Nanobody variants against a Pseudomonas DUF3757 protein

A phenylalanine, just past a pair of acidic residues, marks the site where this nanobody meets its target, a DUF3757 domain-containing protein from Pseudomonas. All structures and binding changes here are computed from predicted interfaces rather than measured.

Target sequence: MRVLSTALLALFMSGTALAATCPEPKDIKEASTQSTEDGFSGYHYTSADGKWKGFAPNADDKGTKEVQLASLKFVNSQEGSTSTICRYTDAKGGGLSLSSKK

Starting nanobody: QGQLVESGGGLVQPGGSLRLSCADAGDTFSSSLMAWYRQAPGKERELVARISPDGSTLYADFVKGRFTISRDNAKSTLYLQMNSLKPEDTAMYYCARIDGGPYGWFEKYWGQGTRVTVSA

The predicted pose of the binder on its target:
Amino acid sequence: MRVLSTALLALFMSGTALAATCPEPKDIKEASTQSTEDGFSGYHYTSADGKWKGFAPNADDKGTKEVQLASLKFVNSQEGSTSTICRYTDAKGGGLSLSSKK
Amino acid sequence: QGQLVESGGGLVQPGGSLRLSCADAGDTFSSSLMAWYRQAPGKERELVARISPDGSTLYADFVKGRFTISRDNAKSTLYLQMNSLKPEDTAMYYCARIDGGPYGWFEKYWGQGTRVTVSA
């Protein structure tokens, strides 16, 4: 019965830092006007604290938005040497990446 | 990060031609939008051309008619055929892989570059 206590302590220690890095979908804002990045028309997105930024090209050449924020869900994150990338998808398969410098 | 390797740069006379290649050692080449960028001394990096997975292309205004972007998905290799080269084409040329593109994530990954010098 002693072995179970050590496993529980390790689990608690490893889990304490998880929640802090990627913005929750409700805190992501879409720019009010369309922009162009590298020949792609689309919208810029920022977190409410201004730390996370991304760009989603339009889904087609008629200006249809790639992403509907109302149904956005977190997918994963990726840690790089100079930045972290947070990835999201909406209910129809649209995608958004946000990045922040470390 | 070291998954994109450019080659084919060099010194060429005005009016000459070069063919740049970019090998992608990663496994997402065929589904990614690929691009060439360039950076001249003292200038910002700028798009030269891009090509989608289905072969659709877009060229910057300054290179239309002189350069041709192409891709070989079986070899995971991107190309830029550069003809009628001018001194103002002198720059470092970078391969970029853009994951997600117009229907997903917009994440750019860069090669280390290959130098093109156009002078007499």

Residues belong to the binder unless marked as the target's. Initially, L33 in CDR1, R50 in CDR2 and F106 in CDR3 surround that phenylalanine, target F40, while framework residues Y37 and L47 meet target D38. Each candidate is made from, and compared with, the incumbent, the best design so far.

Problem 1. L33 rests on target F40, and K108 in CDR3 forms a salt bridge with target D38. What do the swaps L33->Y and K108->L do?

Solution. They are predicted to impair binding. No reliable pose emerges. Losing the salt bridge is a plausible cause, but the two effects cannot be separated.

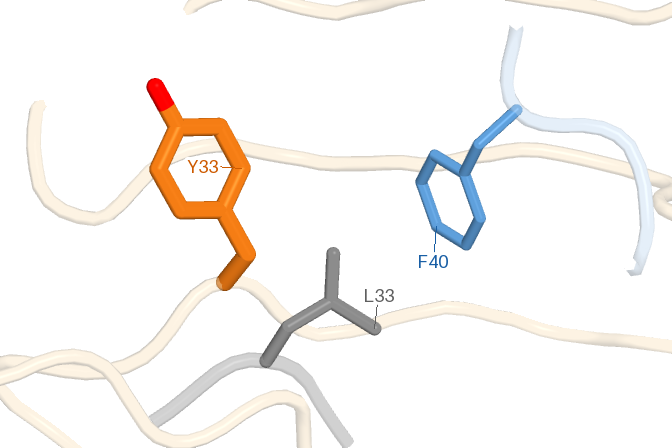
L33->Y beside target F40, with the old side chain gray, the new one orange and the target blue. These views use one predicted model apiece and draw its polar contacts as dashes; the description keeps to bonds found in a majority of the models.

Problem 2. P102 in CDR3 has no steady target contact, while K108 pairs with target D38. How do P102->R and K108->R fare?

Solution. This candidate is predicted to improve binding and becomes the incumbent. R102 touches target A59 and D60, hydrogen bonding to the former's backbone, and R108 forms salt bridges with both target E37 and D38. Y103 gains contacts with target E66 and G93. Arginine's reach and charge probably suit this acidic surface, though either swap could be responsible.

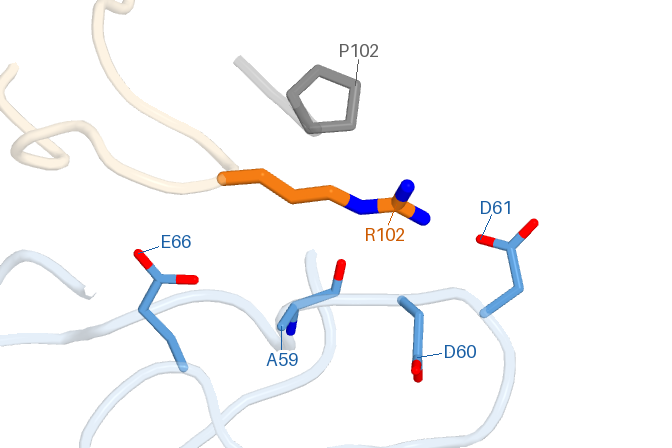
P102->R near target A59, D60, D61 and E66, with the old binder laid onto the new pose.

Problem 3. R102 touches target A59 and D60. W105 in CDR3 lies across target V75, R87, G95 and L96 and hydrogen bonds to the backbone of target Y88. What follows from R102->P with W105->Y?

Solution. The pair is predicted to diminish binding. Proline still touches target A59 but loses the hydrogen bond, while tyrosine keeps the bond to target Y88 and much of the packing, though not target V75. Either loss might matter.

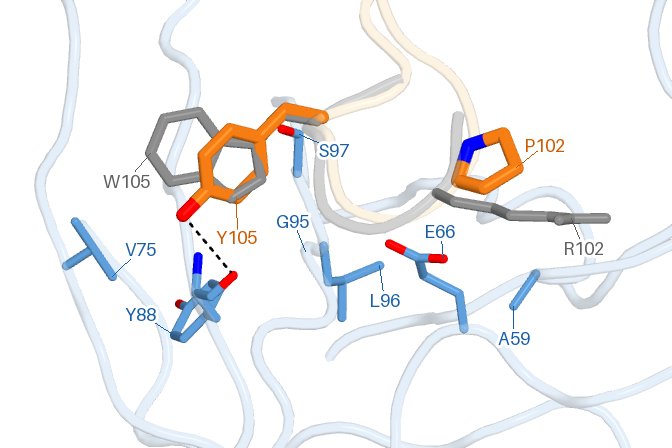
W105->Y and R102->P among target A59, V75, Y88 and G95.

Problem 4. F106 nestles against target F40, F55 and P57. What does F106->L do?

Solution. The candidate is far less likely to bind, by the model, and has no dependable pose. Leucine is also hydrophobic, so this cluster of rings probably needs phenylalanine's broad, flat face.

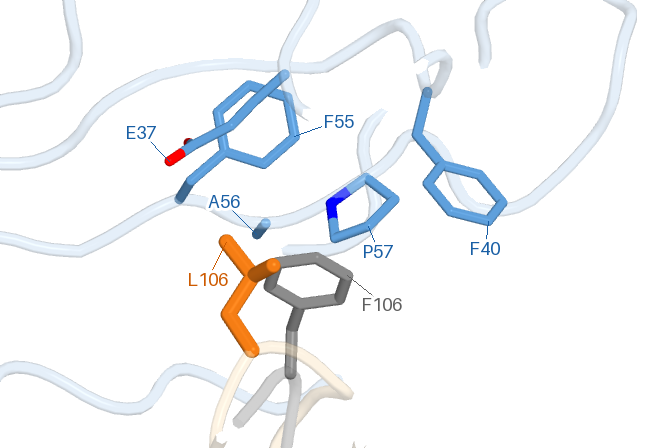
F106->L beside target F40, F55 and P57.

Problem 5. E107 in CDR3 forms a salt bridge with target R87, hydrogen bonds to target S97 and touches target I85. What about E107->Y?

Solution. Predicted binding falls sharply. The model cannot place the binder with confidence, plausibly because a bulky neutral ring cannot replace a carboxylate paired with arginine.

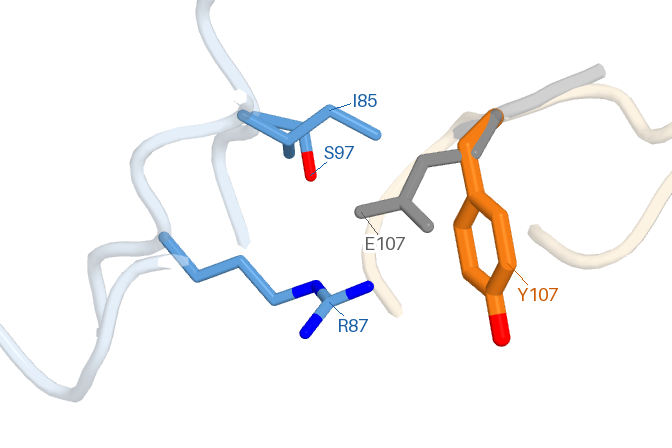
E107->Y laid onto the earlier pose, near target I85, R87 and S97.

Problem 6. W105 covers the strand surface around target V75, R87 and L96. How does W105->M fare?

Solution. It is predicted to impair binding severely. No trustworthy pose results. Methionine lacks both the wide ring and its hydrogen bond donor, which likely explains the loss.

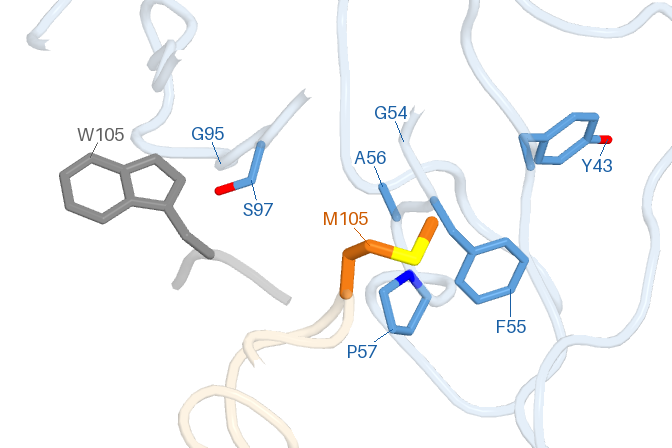
W105->M laid onto the earlier pose, with target F55, P57, G95 and S97.

Problem 7. Y103 touches target G93 and G94, and its backbone hydrogen bonds to target E66. What does Y103->R do?

Solution. Predicted binding is essentially unchanged, so the incumbent stays. Arginine keeps the backbone bond and loses the glycine contacts, suggesting that the ring contributes little in this design.

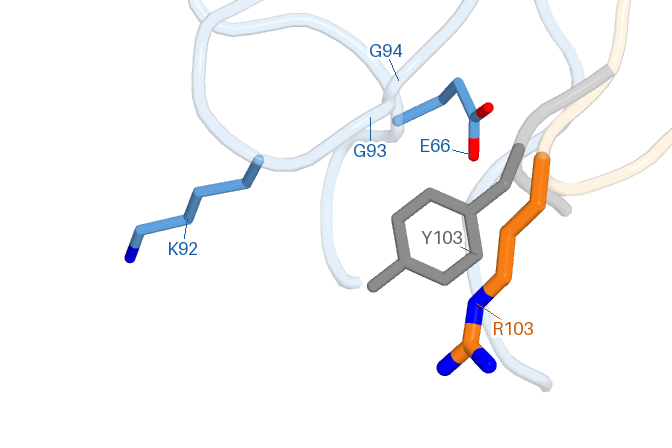
Y103->R near target E66, K92, G93 and G94.

Problem 8. R50 hydrogen bonds to the backbone of target D38 and G39 and leans on target F40, as does F106. What happens with R50->Y and F106->L?

Solution. Together they are predicted to diminish binding greatly, and the pose is uncertain. F106->L alone already carries a large penalty, so little can be inferred about Y50.

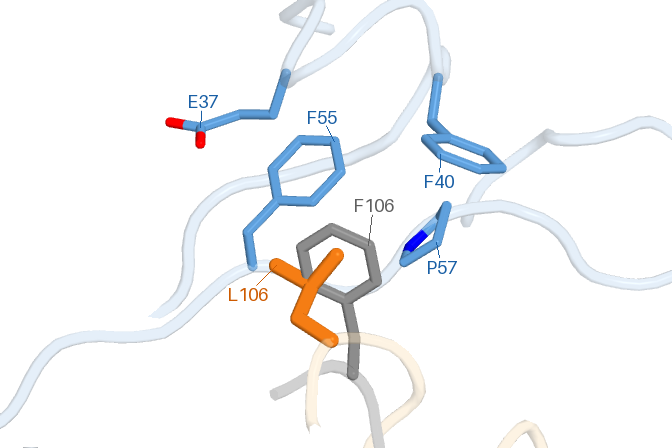
F106->L with target E37, F40, F55 and P57.

Problem 9. R102 reaches target A59 and D60. What does R102->P do alone?

Solution. It is predicted to impair binding heavily, leaving no reliable pose. Arginine's contacts appear important in this incumbent. Candidate 3 includes the same swap yet suffers less, so its loss cannot simply be blamed on Y105.

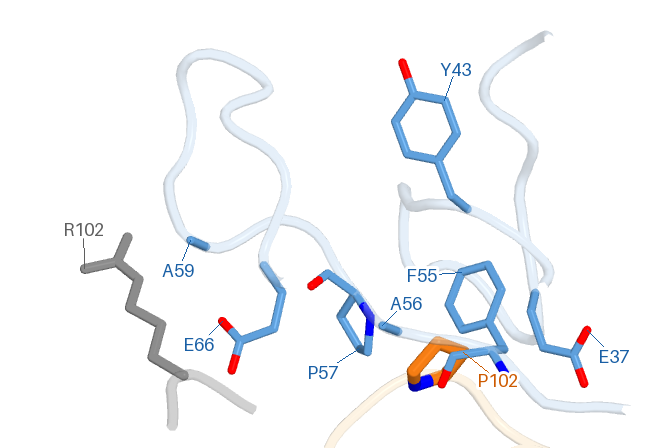
R102->P laid onto the earlier pose, near target P57, A59 and E66.

Problem 10. R50 holds the backbone of target D38 and G39, while G104 in CDR3 grazes target E66 and G95. How do R50->Q and G104->D fare?

Solution. By the model, this candidate is much less likely to bind. Its placement is unresolved. Glutamine may be too short, or aspartate may crowd the loop and repel target E66.

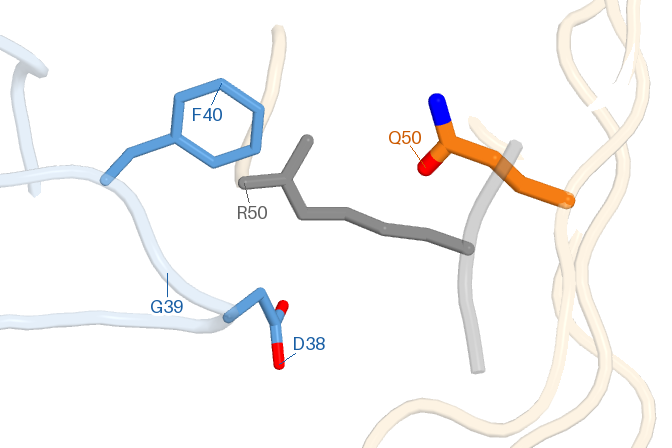
R50->Q beside target D38, G39 and F40.

Problem 11. G100 in CDR3 makes no lasting target contact, and R102 touches target A59 and D60. What do G100->I and R102->P do?

Solution. They are predicted to boost binding, and both enter the incumbent. I100 brushes target F40, while P102 has no steady partner. Y37 gains a hydrogen bond to the backbone of target D38, I98 meets that same residue, and Y103 reaches target T89. R50 leaves target F40, and Y103 loses its bond to target E66. Since proline alone fares badly, the credit points to isoleucine, which may restrain CDR3 in a useful shape.

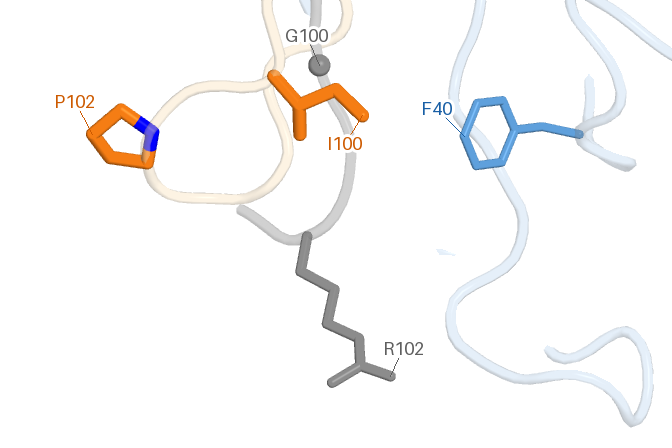
G100->I and R102->P near target F40, with the old binder laid onto the new pose.

Problem 12. R50 now lies against target D38 and hydrogen bonds to its backbone. What follows from R50->M?

Solution. The swap is predicted to diminish binding sharply. The pose shifts, M50 lands on target V75 and T89, and Y37 loses target D38. Arginine's hydrogen bond probably helps keep the binder aligned on this loop.

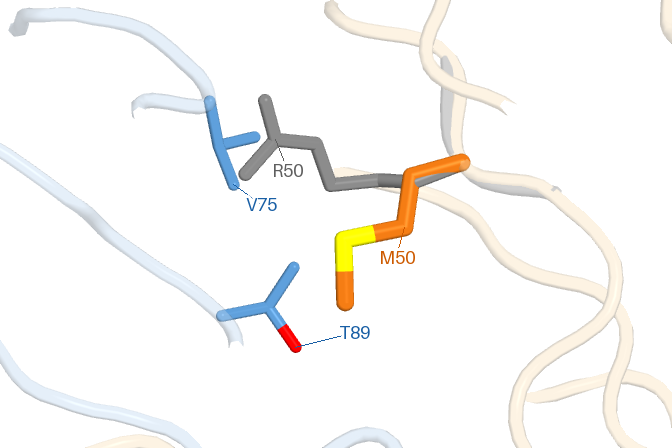
R50->M with target V75 and T89, the old binder laid onto the new pose.

Problem 13. A35 in CDR1 only skims target D38, and I98 in CDR3 rests against it. What about A35->L with I98->F?

Solution. Binding becomes far less likely, by the model, with no convincing pose. Two larger hydrophobic side chains may leave the target's aspartate too little room, though neither is tested alone.

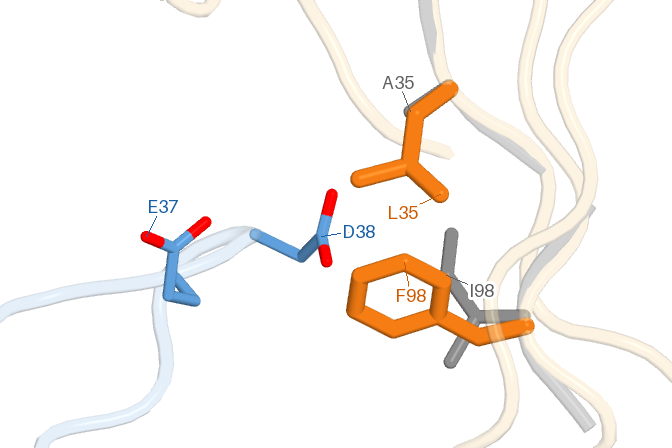
A35->L and I98->F laid onto the earlier pose, beside target E37 and D38.

Problem 14. L33 sits against target F40. What does L33->Y do alone?

Solution. It is predicted to improve binding, giving a new incumbent. Y33 keeps the contact, and R50 and I100 now also press against target F40. The aromatic ring likely makes a snugger enclosure. This casts suspicion on K108->L in candidate 1, although the backgrounds differ.

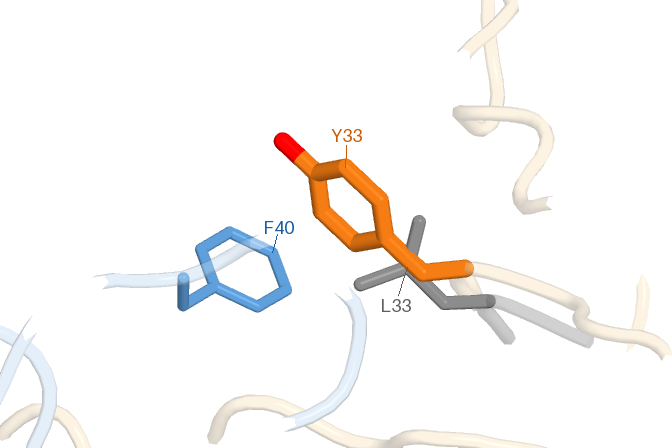
L33->Y beside target F40.

Problem 15. Y103 now touches target T89 and G93 and pairs backbone to backbone with target G95. How does Y103->R fare here?

Solution. It is predicted to impair binding. Arginine retains the backbone bond and target T89 but loses target G93. The same swap is neutral in candidate 7, so the ring's value seems to depend on how the loop sits.

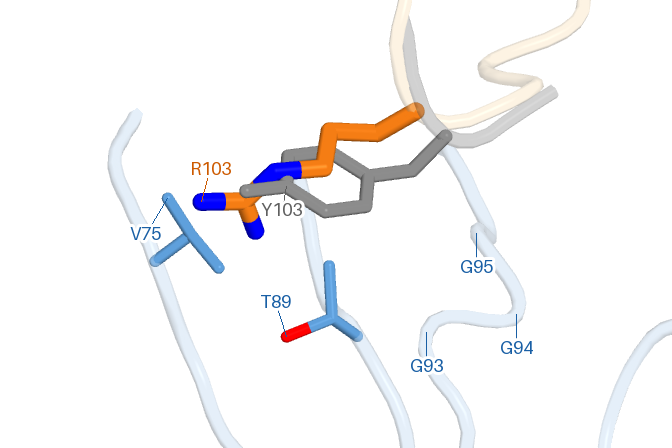
Y103->R near target V75, T89, G93 and G95.

Problem 16. R50 bonds to the backbone of target D38 and flanks target F40. What does R50->H do?

Solution. Predicted binding drops steeply. Histidine keeps both interactions, so the contacts do not explain the result. Losing positive charge near an acidic loop is one possibility.

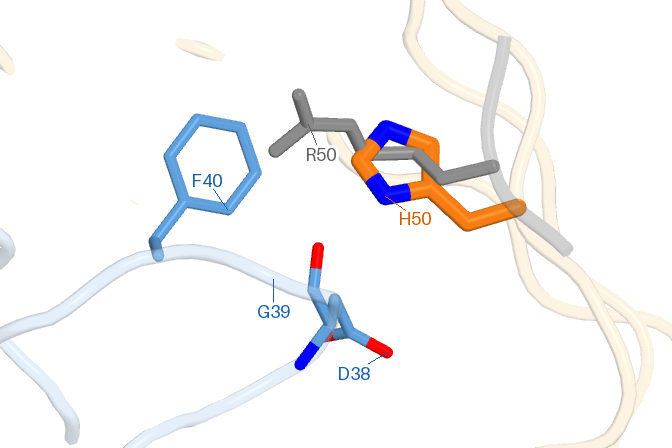
R50->H beside target D38, G39 and F40.

Problem 17. W105 spans target V75, R87, T89, G95 and L96 and bonds to the backbone of target Y88. What happens with W105->D?

Solution. It is predicted to diminish binding greatly. Aspartate scarcely reaches target R87 and S97, and the binder shifts. Y37 and R50 release target D38, and R50 pairs instead with target D61, which also lies near the binder's like-charged D54. A small acid apparently cannot replace broad packing, even beside an arginine.

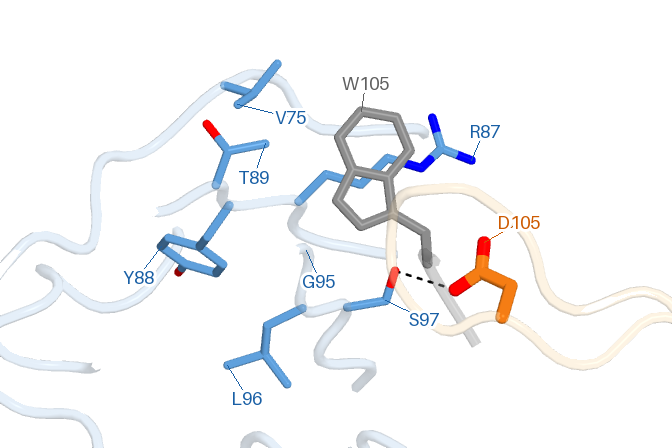
W105->D among target V75, R87, Y88, L96 and S97.

Problem 18. Y103 touches target T89 and G93, and R108 pairs with target E37 and D38. What do Y103->N and R108->M do?

Solution. The candidate is far less likely to bind, by the model. Asparagine keeps target T89 and the backbone bond but loses target G93, while methionine makes only glancing contact with the acids. The missing salt bridges are a likely cause, but both swaps may contribute.

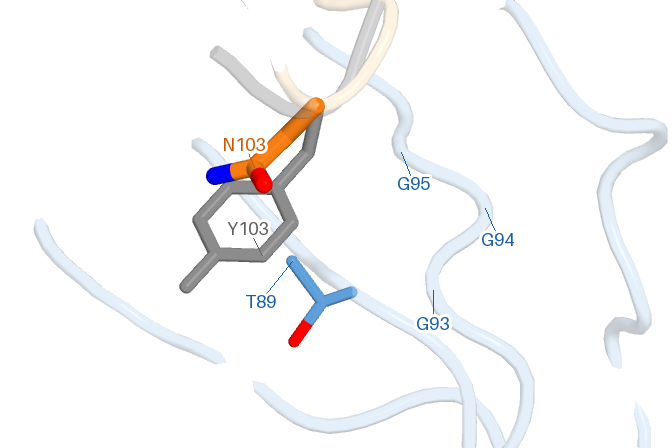
Y103->N near target T89, G93, G94 and G95.

The best design overall is candidate 14, which differs from the start by L33->Y, G100->I and K108->R. It is predicted to bind far better than the start, with a confidently modelled interface.

Final nanobody: QGQLVESGGGLVQPGGSLRLSCADAGDTFSSSYMAWYRQAPGKERELVARISPDGSTLYADFVKGRFTISRDNAKSTLYLQMNSLKPEDTAMYYCARIDIGPYGWFERYWGQGTRVTVSA

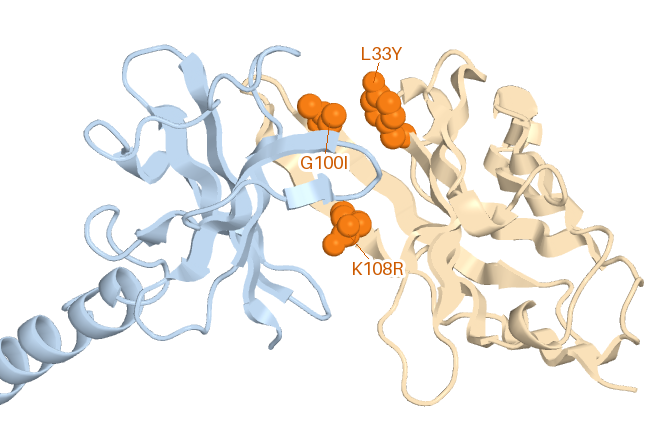
The final complex, with the target pale blue, the binder pale orange and side chains that differ from the start as orange spheres.

The predictions favor enclosing target F40 with aromatic rings at binder positions 33 and 106 and isoleucine at 100. Around target E37 and D38, they favor arginines at 50 and 108, supported by Y37 and I98. Along the target's strands, they favor a broad ring at 105, tyrosine at 103 and glutamate at 107 facing target R87. Arginine at 102 helps while position 100 is glycine, but the best design does without it.

They disfavor replacing R50, putting nonaromatic side chains at 105 or 106, and exchanging the acid at 107 for a bulky neutral ring. Paired swaps also caution, less firmly, against removing the charge at 108, placing an acid at 104, or enlarging 35 and 98 together.